# A nanobody against the Helicobacter HP0268 domain-containing protein

Target, the HP0268 domain-containing protein: MELKLATMDIGQTPKKITLDGLYEQISSTNKDSIFYYFDRENSHKELQKAKTFLESKGKKVYIDEVHYGLDPKDFIYEFHIVSKID

Starting nanobody, numbered sequentially along the chain rather than by an antibody scheme: QVQLVESGGGSVQAGGSLRLSCVASGDTSNIELLGWFRQAPGKEREGVAALFVPIGATYYADSVKGRFTVSLDNAKNTVYLQMNSLKPEDTALYYCAARIYIRGDPESRETYHYWGQGTQVTVSA

In silico complex, binder last:
Amino acid sequence: MELKLATMDIGQTPKKITLDGLYEQISSTNKDSIFYYFDRENSHKELQKAKTFLESKGKKVYIDEVHYGLDPKDFIYEFHIVSKID
Amino acid sequence: QVQLVESGGGSVQAGGSLRLSCVASGDTSNIELLGWFRQAPGKEREGVAALFVPIGATYYADSVKGRFTVSLDNAKNTVYLQMNSLKPEDTALYYCAARIYIRGDPESRETYHYWGQGTQVTVSA
């Protein structure tokens, strides 16, 4: 399964990342708290699957919408990914 | 407190270019969104462009796509609006605005908190 990353510029094709690729990047940073941003066109079901996947790997995931414009459709998704601590 | 000061406005003929600057000062560490807005006489204020600082993403109103470019110089705490192919319809008072996000306070994302006083752009036919 792939997720579309939030674009840097209007008109760009969103870059994609697999769930495994996302987990590898998060694991390599060795940070307790990390943020990822995803395009608004990702479905709710896709985002929930990504959250469930990361939580199965010992993370805690919070999803929010970040509105950058005046139109309600002008937003991106924010994943706040926190490493669980024993 | 954040202070925003715009500059670079002026008069230009249609087809011309201007570059607006907005210098942010004060407690700028939590600024997550920098926006440009404009208000023409007798009209409501409208969004023109925005820059989402954490990833450098830029967004534009349909009326200015391909003509305007927003950018940020982090070292100078300055956001720019490059305006090309200007039209008389672009005549307005242009405002810089900033939104602060503080983790744990979701209401901080619902509005722009700080506004500059504006810089006038006049485009003659």

All structures and effects described here came from computation, and none was measured in an experiment.

## CDR2 and the target's loops

Round 1 introduced Y59R, and predicted affinity rose sharply. The binder's Tyr59 had rested against the target's Tyr68, whereas Arg59 also reached Ile10 and Asp74. The binder's Ala50 gained contact with target Leu70, and Phe52 with Tyr68, while Arg103 drew away from target His80. Arginine probably suited this site because its long stem can lie along hydrophobic groups while its positive tip complements a nearby aspartate. This design became the template for further substitutions.

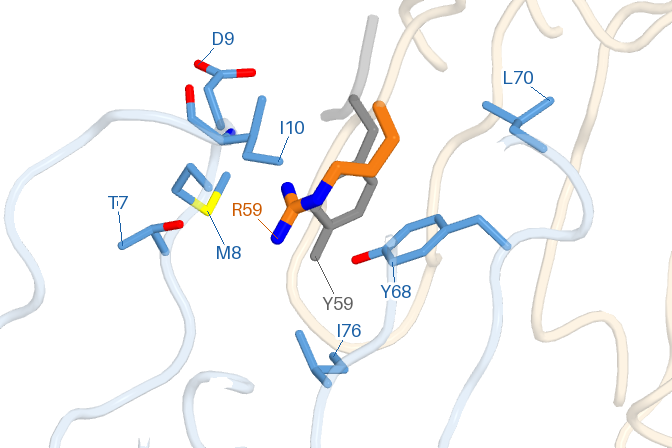
Y59R near the target's Ile10, Tyr68 and Leu70, with the old side chain in gray, the new one in orange and target residues in blue. The close-ups each come from a single predicted structure, whose polar contacts are dashed; the text counts only contacts that most of the models share.

Round 2 combined L33W and A57L, with a strongly negative predicted effect. Leu33 had touched the target's Tyr68; Trp33 added packing against His67 and a hydrogen bond to its backbone. Leu57 kept alanine's contact with target Met8 and extended to Tyr68 and Ile76. Despite these and other gains, the binder's Ala50 and Phe52 both lost Tyr68, suggesting that the added bulk disturbed the fit around that ring. The template was retained.

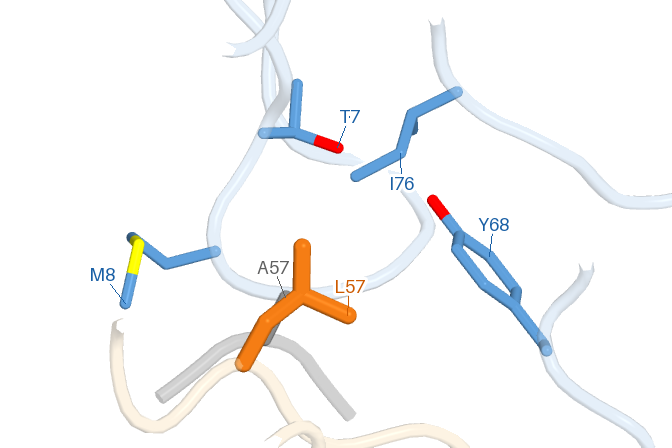
A57L beside the target's Met8, Tyr68 and Ile76.

With R59I in round 3, predicted affinity fell. Isoleucine touched the same target residues as arginine (Ile10, Tyr68 and Asp74) and Leu70 as well. It offered no charge to Asp74, however, which may have outweighed the extra hydrophobic contact. Arg59 stayed.

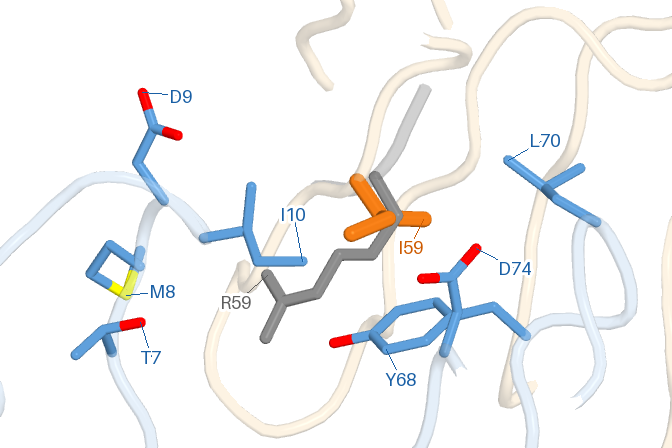
R59I among the target's Ile10, Tyr68, Leu70 and Asp74.

Round 4 made T58D, R59I and R99K together, and predicted affinity fell steeply. In the template, Thr58 had paired backbone to backbone with the target's Met8, Arg59 had lain against Ile10, Tyr68 and Asp74, and Arg99 had hydrogen-bonded to the backbone of His67. The variant could not be placed reliably on the target, so its contacts were unknown. R59I had been unfavorable alone, but the share of the other two could not be judged, and all three were dropped.

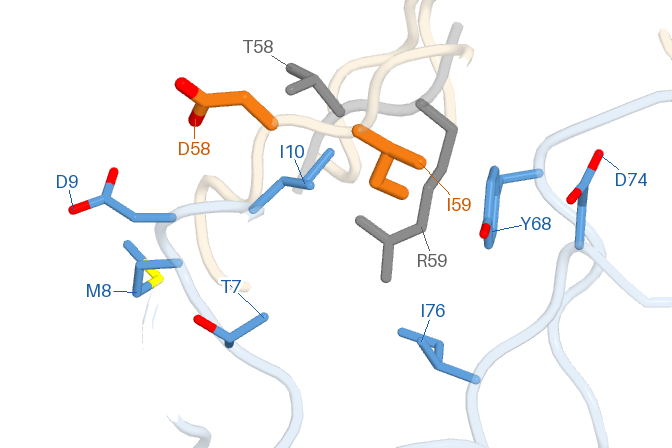
R59I and T58D near the target's Met8, Ile10, Tyr68 and Asp74.

## The target's strands and neighboring Tyr68

The predicted effect of I55M and R109D in round 5 was strongly negative. The binder's Ile55 had packed against target Tyr37, and Arg109 had formed salt bridges with Asp64 and Glu78. Again, no dependable model of the complex emerged. Putting a carboxylate opposite two others was a likely cause, although the methionine was not tested separately. The template was unchanged.

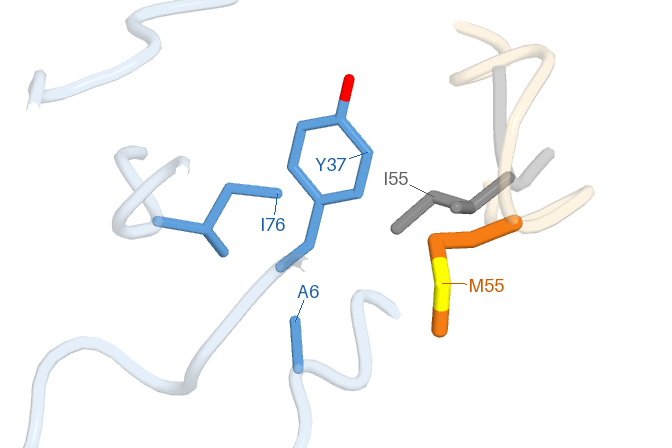
I55M near the target's Ala6, Tyr37 and Ile76.

Round 6 paired L33M with Y112F, and predicted affinity rose. Met33 packed against the target's Tyr68, as leucine had. Phe112 lacked the hydroxyl of Tyr112, lost the hydrogen bond to the Tyr68 backbone, and only grazed Tyr68 and Gly69. Flexible methionine may have fitted the ring more comfortably, but the contacts did not explain the gain or assign it to either substitution. Both entered the template.

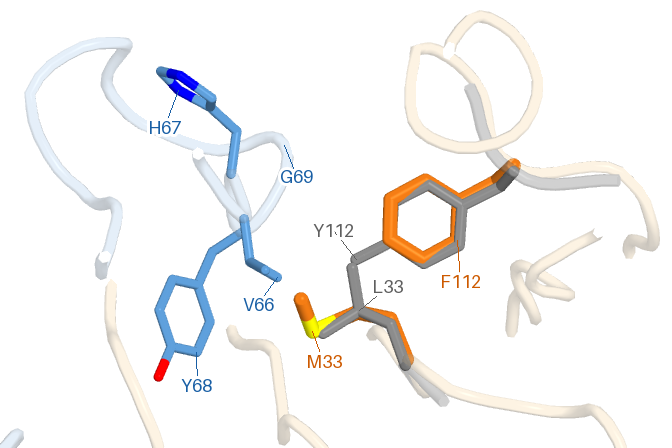
L33M and Y112F beside the target's His67, Tyr68 and Gly69.

A50P and R109Y, in round 7, lowered predicted affinity considerably. Pro50 preserved alanine's contacts with the target's Tyr68 and Leu70. Tyr109 gave up the salt bridges to Asp64 and Glu78 and merely brushed Glu65 and His67, while the binder's Arg59 gained a salt bridge to Asp74. The lost charge pairs were a plausible cause, though proline could also have strained the binder's backbone. Neither substitution was kept.

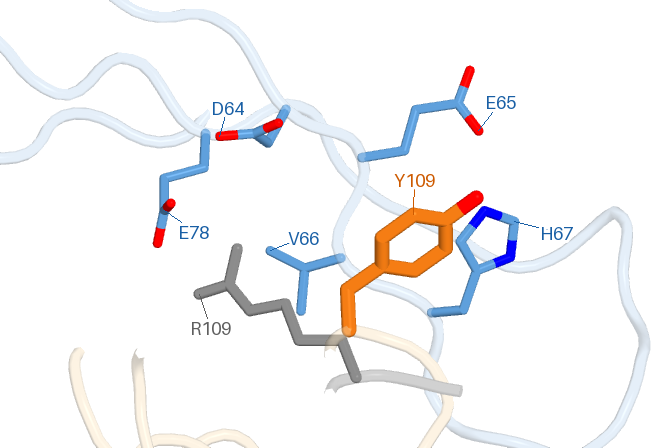
R109Y near the target's Asp64, Glu65, His67 and Glu78.

Round 8 brought F52Y, I55T and R103V, for a large negative predicted effect. Phe52 had nestled among the target's Tyr37, Val66, Tyr68 and Ile76; Tyr52 added a hydrogen bond to Tyr37 but lost Ile76. Thr55 still touched Tyr37, Val103 lost arginine's marginal contact with His80, and the binder's Arg59 again paired with Asp74. Two new hydroxyls on a largely hydrophobic patch may have cost more in shed water than they returned in bonding. The template stood.

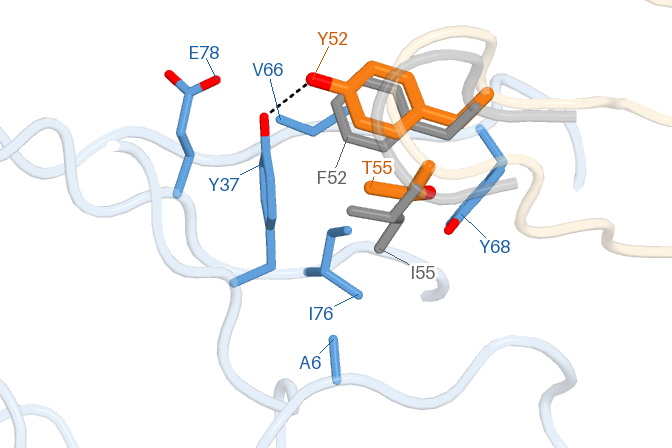
F52Y and I55T near the target's Tyr37, Val66, Tyr68 and Ile76.

## The margins of the interface and position 59

T111E, in round 9, left predicted affinity essentially unchanged. Neither threonine nor glutamate made lasting contact with the target, which probably explained the tolerance for a new charge. The binder's Arg59 picked up contact with target Asp9, but the substitution was not adopted.

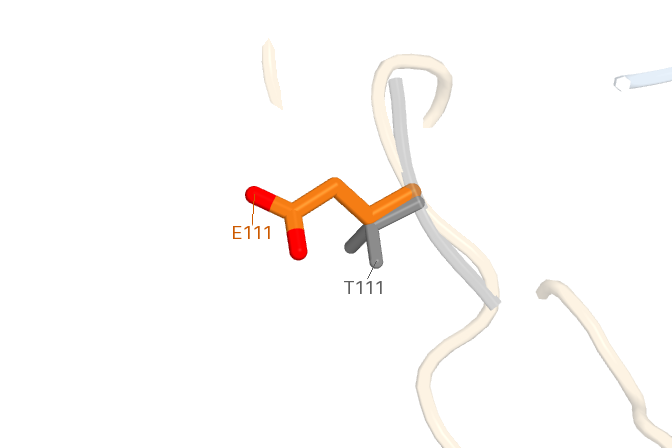
T111E, with no target residue close enough to be drawn.

Round 10 restored the original tyrosine with R59Y, and predicted affinity dropped sharply. Tyr59 touched the target's Ile10, Tyr68 and Asp74, just as arginine had, while the binder's Ala50 lost Leu70. Since both isoleucine and tyrosine had reached these neighbors and fared worse, arginine's charge or flexibility seemed to matter more than contact alone. Arg59 remained in the template.

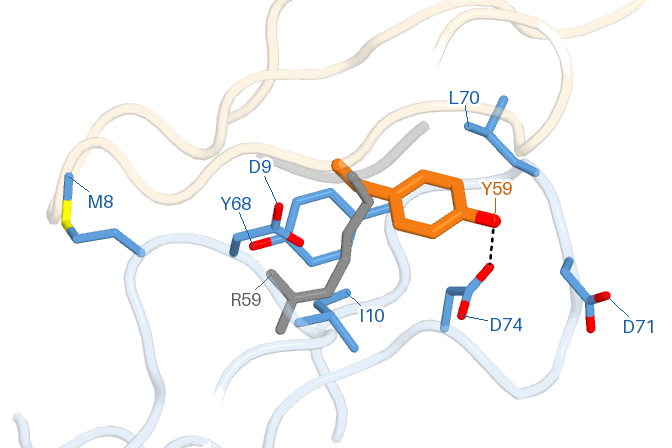
R59Y among the target's Ile10, Tyr68, Leu70 and Asp74.

In round 11, S29F, R103P and S108A had a positive predicted effect. None of the new side chains held a steady contact with the target, and of the old ones only Arg103 had grazed His80. Elsewhere, the binder's Arg59 gained a hydrogen bond to the backbone of target Met8, and Tyr101 settled against Phe35. The benefit was therefore probably indirect, perhaps through a change in loop shape, and could not be credited to any one substitution. All three were carried forward.

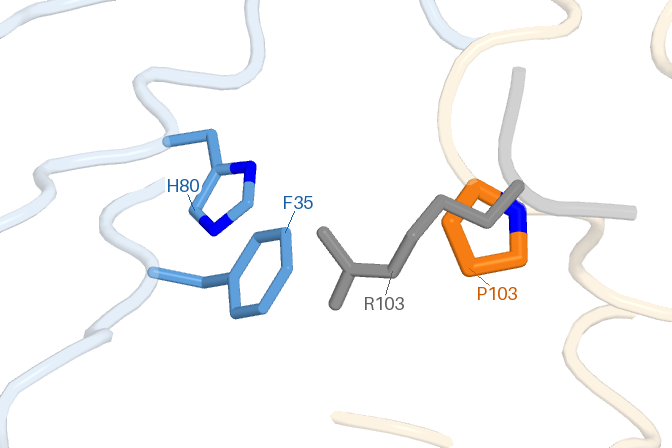
R103P near the target's Phe35 and His80.

Predicted affinity fell with P54G in round 12. The binder's Pro54 had packed against target Tyr37, a contact that glycine could not maintain. Thr58 also lost a hydrogen bond to the Met8 backbone, although Ala57 gained contact with Tyr68. Removing the proline ring probably cost both packing surface and rigidity in CDR2, and Pro54 was retained.

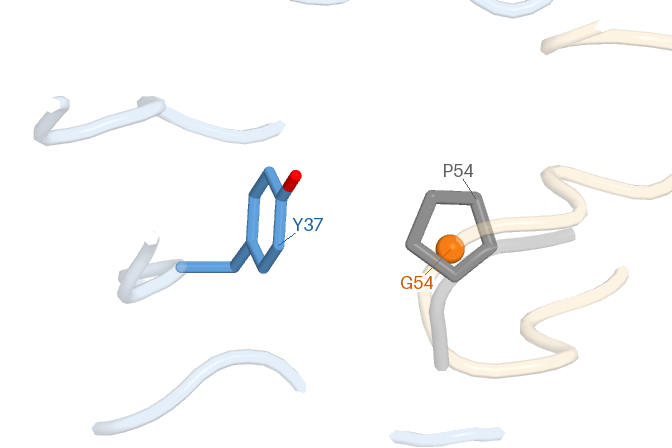
P54G beside the target's Tyr37.

## The binder's loops around His67 and Tyr68

Round 13 tested R99Y, whose predicted effect was strongly negative. Tyrosine, like arginine, hydrogen-bonded to the backbone of the target's His67, so that bond alone was not enough. The binder's Glu32 now lay close to target Glu78, an unfavorable meeting of like charges. Arg99 may have helped to offset the negative charge in this region, and it stayed in the template.

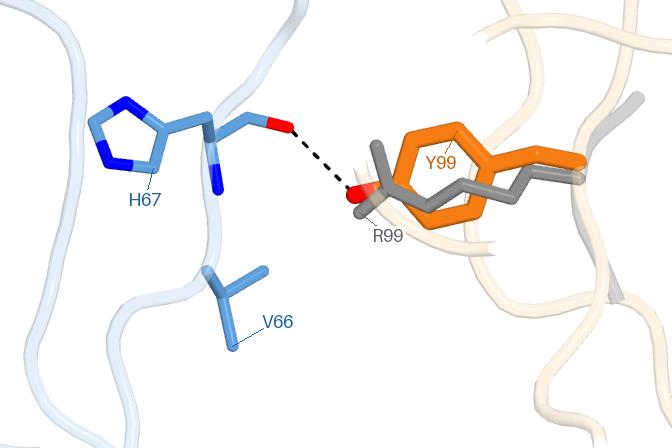
R99Y beside the target's Val66 and His67.

N30S, M33S and R59Y together caused a large fall in predicted affinity in round 14. Position 30 had no stable target contact with either side chain. Ser33 scarcely reached the target's Tyr68, against which methionine had packed, and Tyr59 lost arginine's contact with Asp9 and its hydrogen bond to the Met8 backbone. The binder's Glu32 again approached target Glu78, this time with Arg99 present. R59Y had been costly alone and might have accounted for much of the fall. The set was discarded.

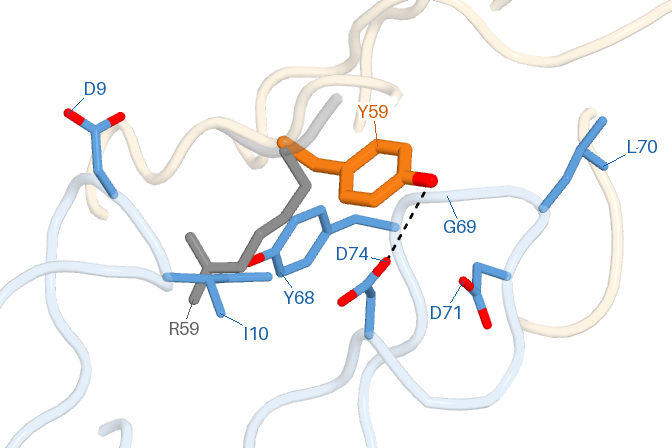
R59Y near the target's Asp9, Ile10, Tyr68 and Asp74.

Round 15 introduced A50F and P54F, and the predicted effect was markedly negative. The larger side chains found no new partners: Phe50 touched the target's Tyr68 and Leu70, and Phe54 touched Tyr37, as their predecessors had. Meanwhile, the binder's Thr58 and Arg59 each lost a hydrogen bond to the Met8 backbone. One or both rings may have pushed CDR2 out of position, and neither was kept.

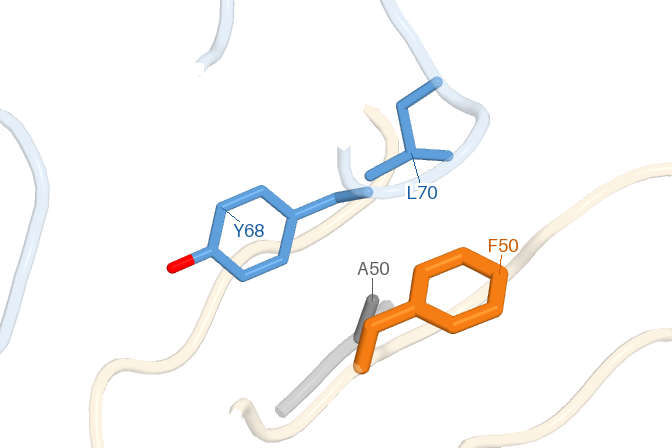
A50F beside the target's Tyr68 and Leu70.

Predicted affinity fell steeply in round 16, with R99H, Y101L and R109S. His99 lost the hydrogen bond to the target's His67 backbone, Leu101 lost the packing on Phe35, and Ser109 traded the salt bridges with Asp64 and Glu78 for glancing contact with Glu65 and His67. The binder's Glu32 neared target Glu78, and Thr58 lost a hydrogen bond to Met8. New contacts from Ala57 to target Tyr68 and from Arg59 to Asp74 apparently could not compensate for detaching so much of CDR3. The template was left as it was.

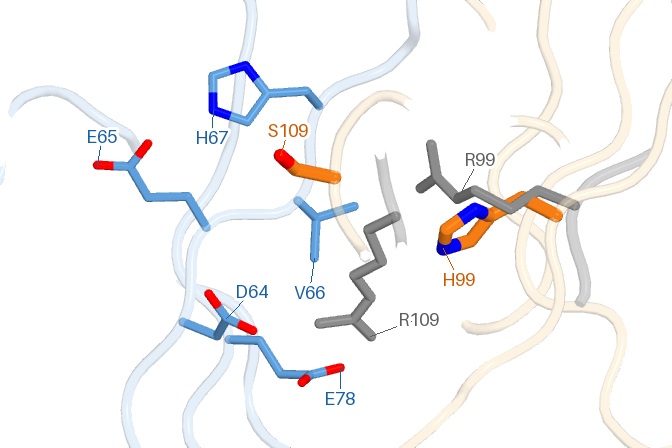
R109S and R99H near the target's Asp64, Glu65, His67 and Glu78.

Round 17 joined M33N with R59Y, and predicted affinity declined greatly. Both original side chains had packed against the target's Tyr68, and Arg59 had also engaged Met8, Asp9, Ile10 and Asp74. The variant gave no trustworthy binding arrangement, so new contacts could not be read. Polar asparagine may have compounded the cost already seen for Tyr59, and the pair was not adopted.

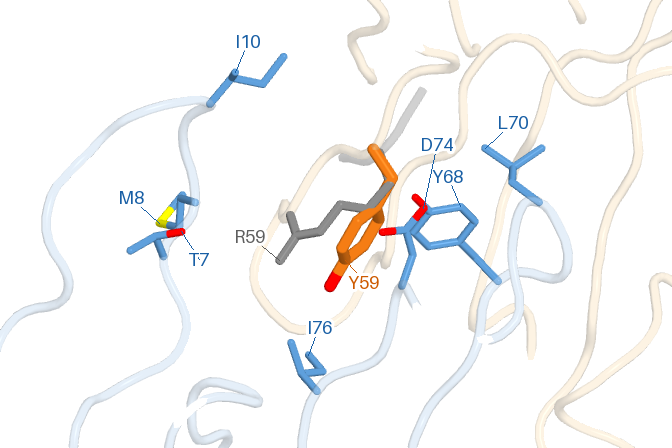
R59Y near the target's Met8, Ile10, Tyr68 and Asp74.

## What the target wants from a binder

The best design was the template from round 11, carrying S29F, L33M, Y59R, R103P, S108A and Y112F. Its interface was modelled with confidence, and its predicted affinity was far above that of the starting nanobody.

Final sequence: QVQLVESGGGSVQAGGSLRLSCVASGDTFNIEMLGWFRQAPGKEREGVAALFVPIGATRYADSVKGRFTVSLDNAKNTVYLQMNSLKPEDTALYYCAARIYIPGDPEARETFHYWGQGTQVTVSA

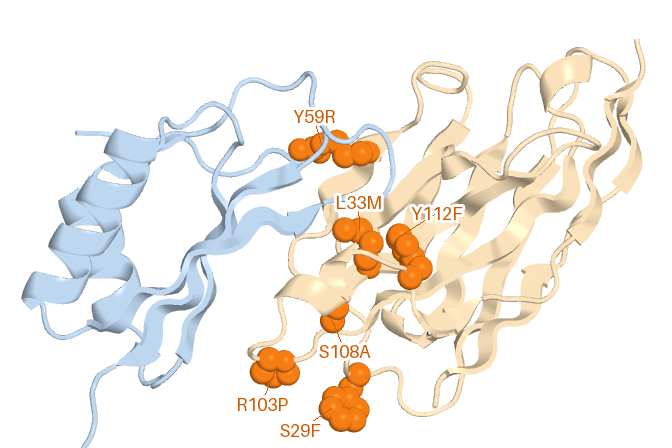
The final complex, with the target in pale blue, the binder in pale orange and side chains that differ from the start as orange spheres.

The predictions favored a close hydrophobic fit around the target's Tyr68, supplied by the binder's flexible Met33, small Ala50 and aromatic Phe52. Phe52 also covered target Tyr37, Val66 and Ile76, while Pro54 and Ile55 lay against Tyr37 and Tyr101 against Phe35. Along the target's Met8, the favored designs kept a small Ala57 and the backbone pairing of Thr58.

The predictions also favored three binder arginines: Arg59 reaching from the target's Met8 backbone to Asp74, Arg99 at the His67 backbone, and Arg109 between Asp64 and Glu78. Single substitutions supported arginine at 59 and 99, and rigid proline at 54. Support for Arg109 and the other positions came from modelled contacts and combined substitutions, and was less certain.

Changes to avoid, according to the predictions, were replacing these arginines, bringing negative charge toward the target's Asp64 and Glu78, and putting bulky or polar groups into the hydrophobic patch. An extra hydrogen bond or contact was no guarantee of higher predicted affinity when the existing fit was disturbed.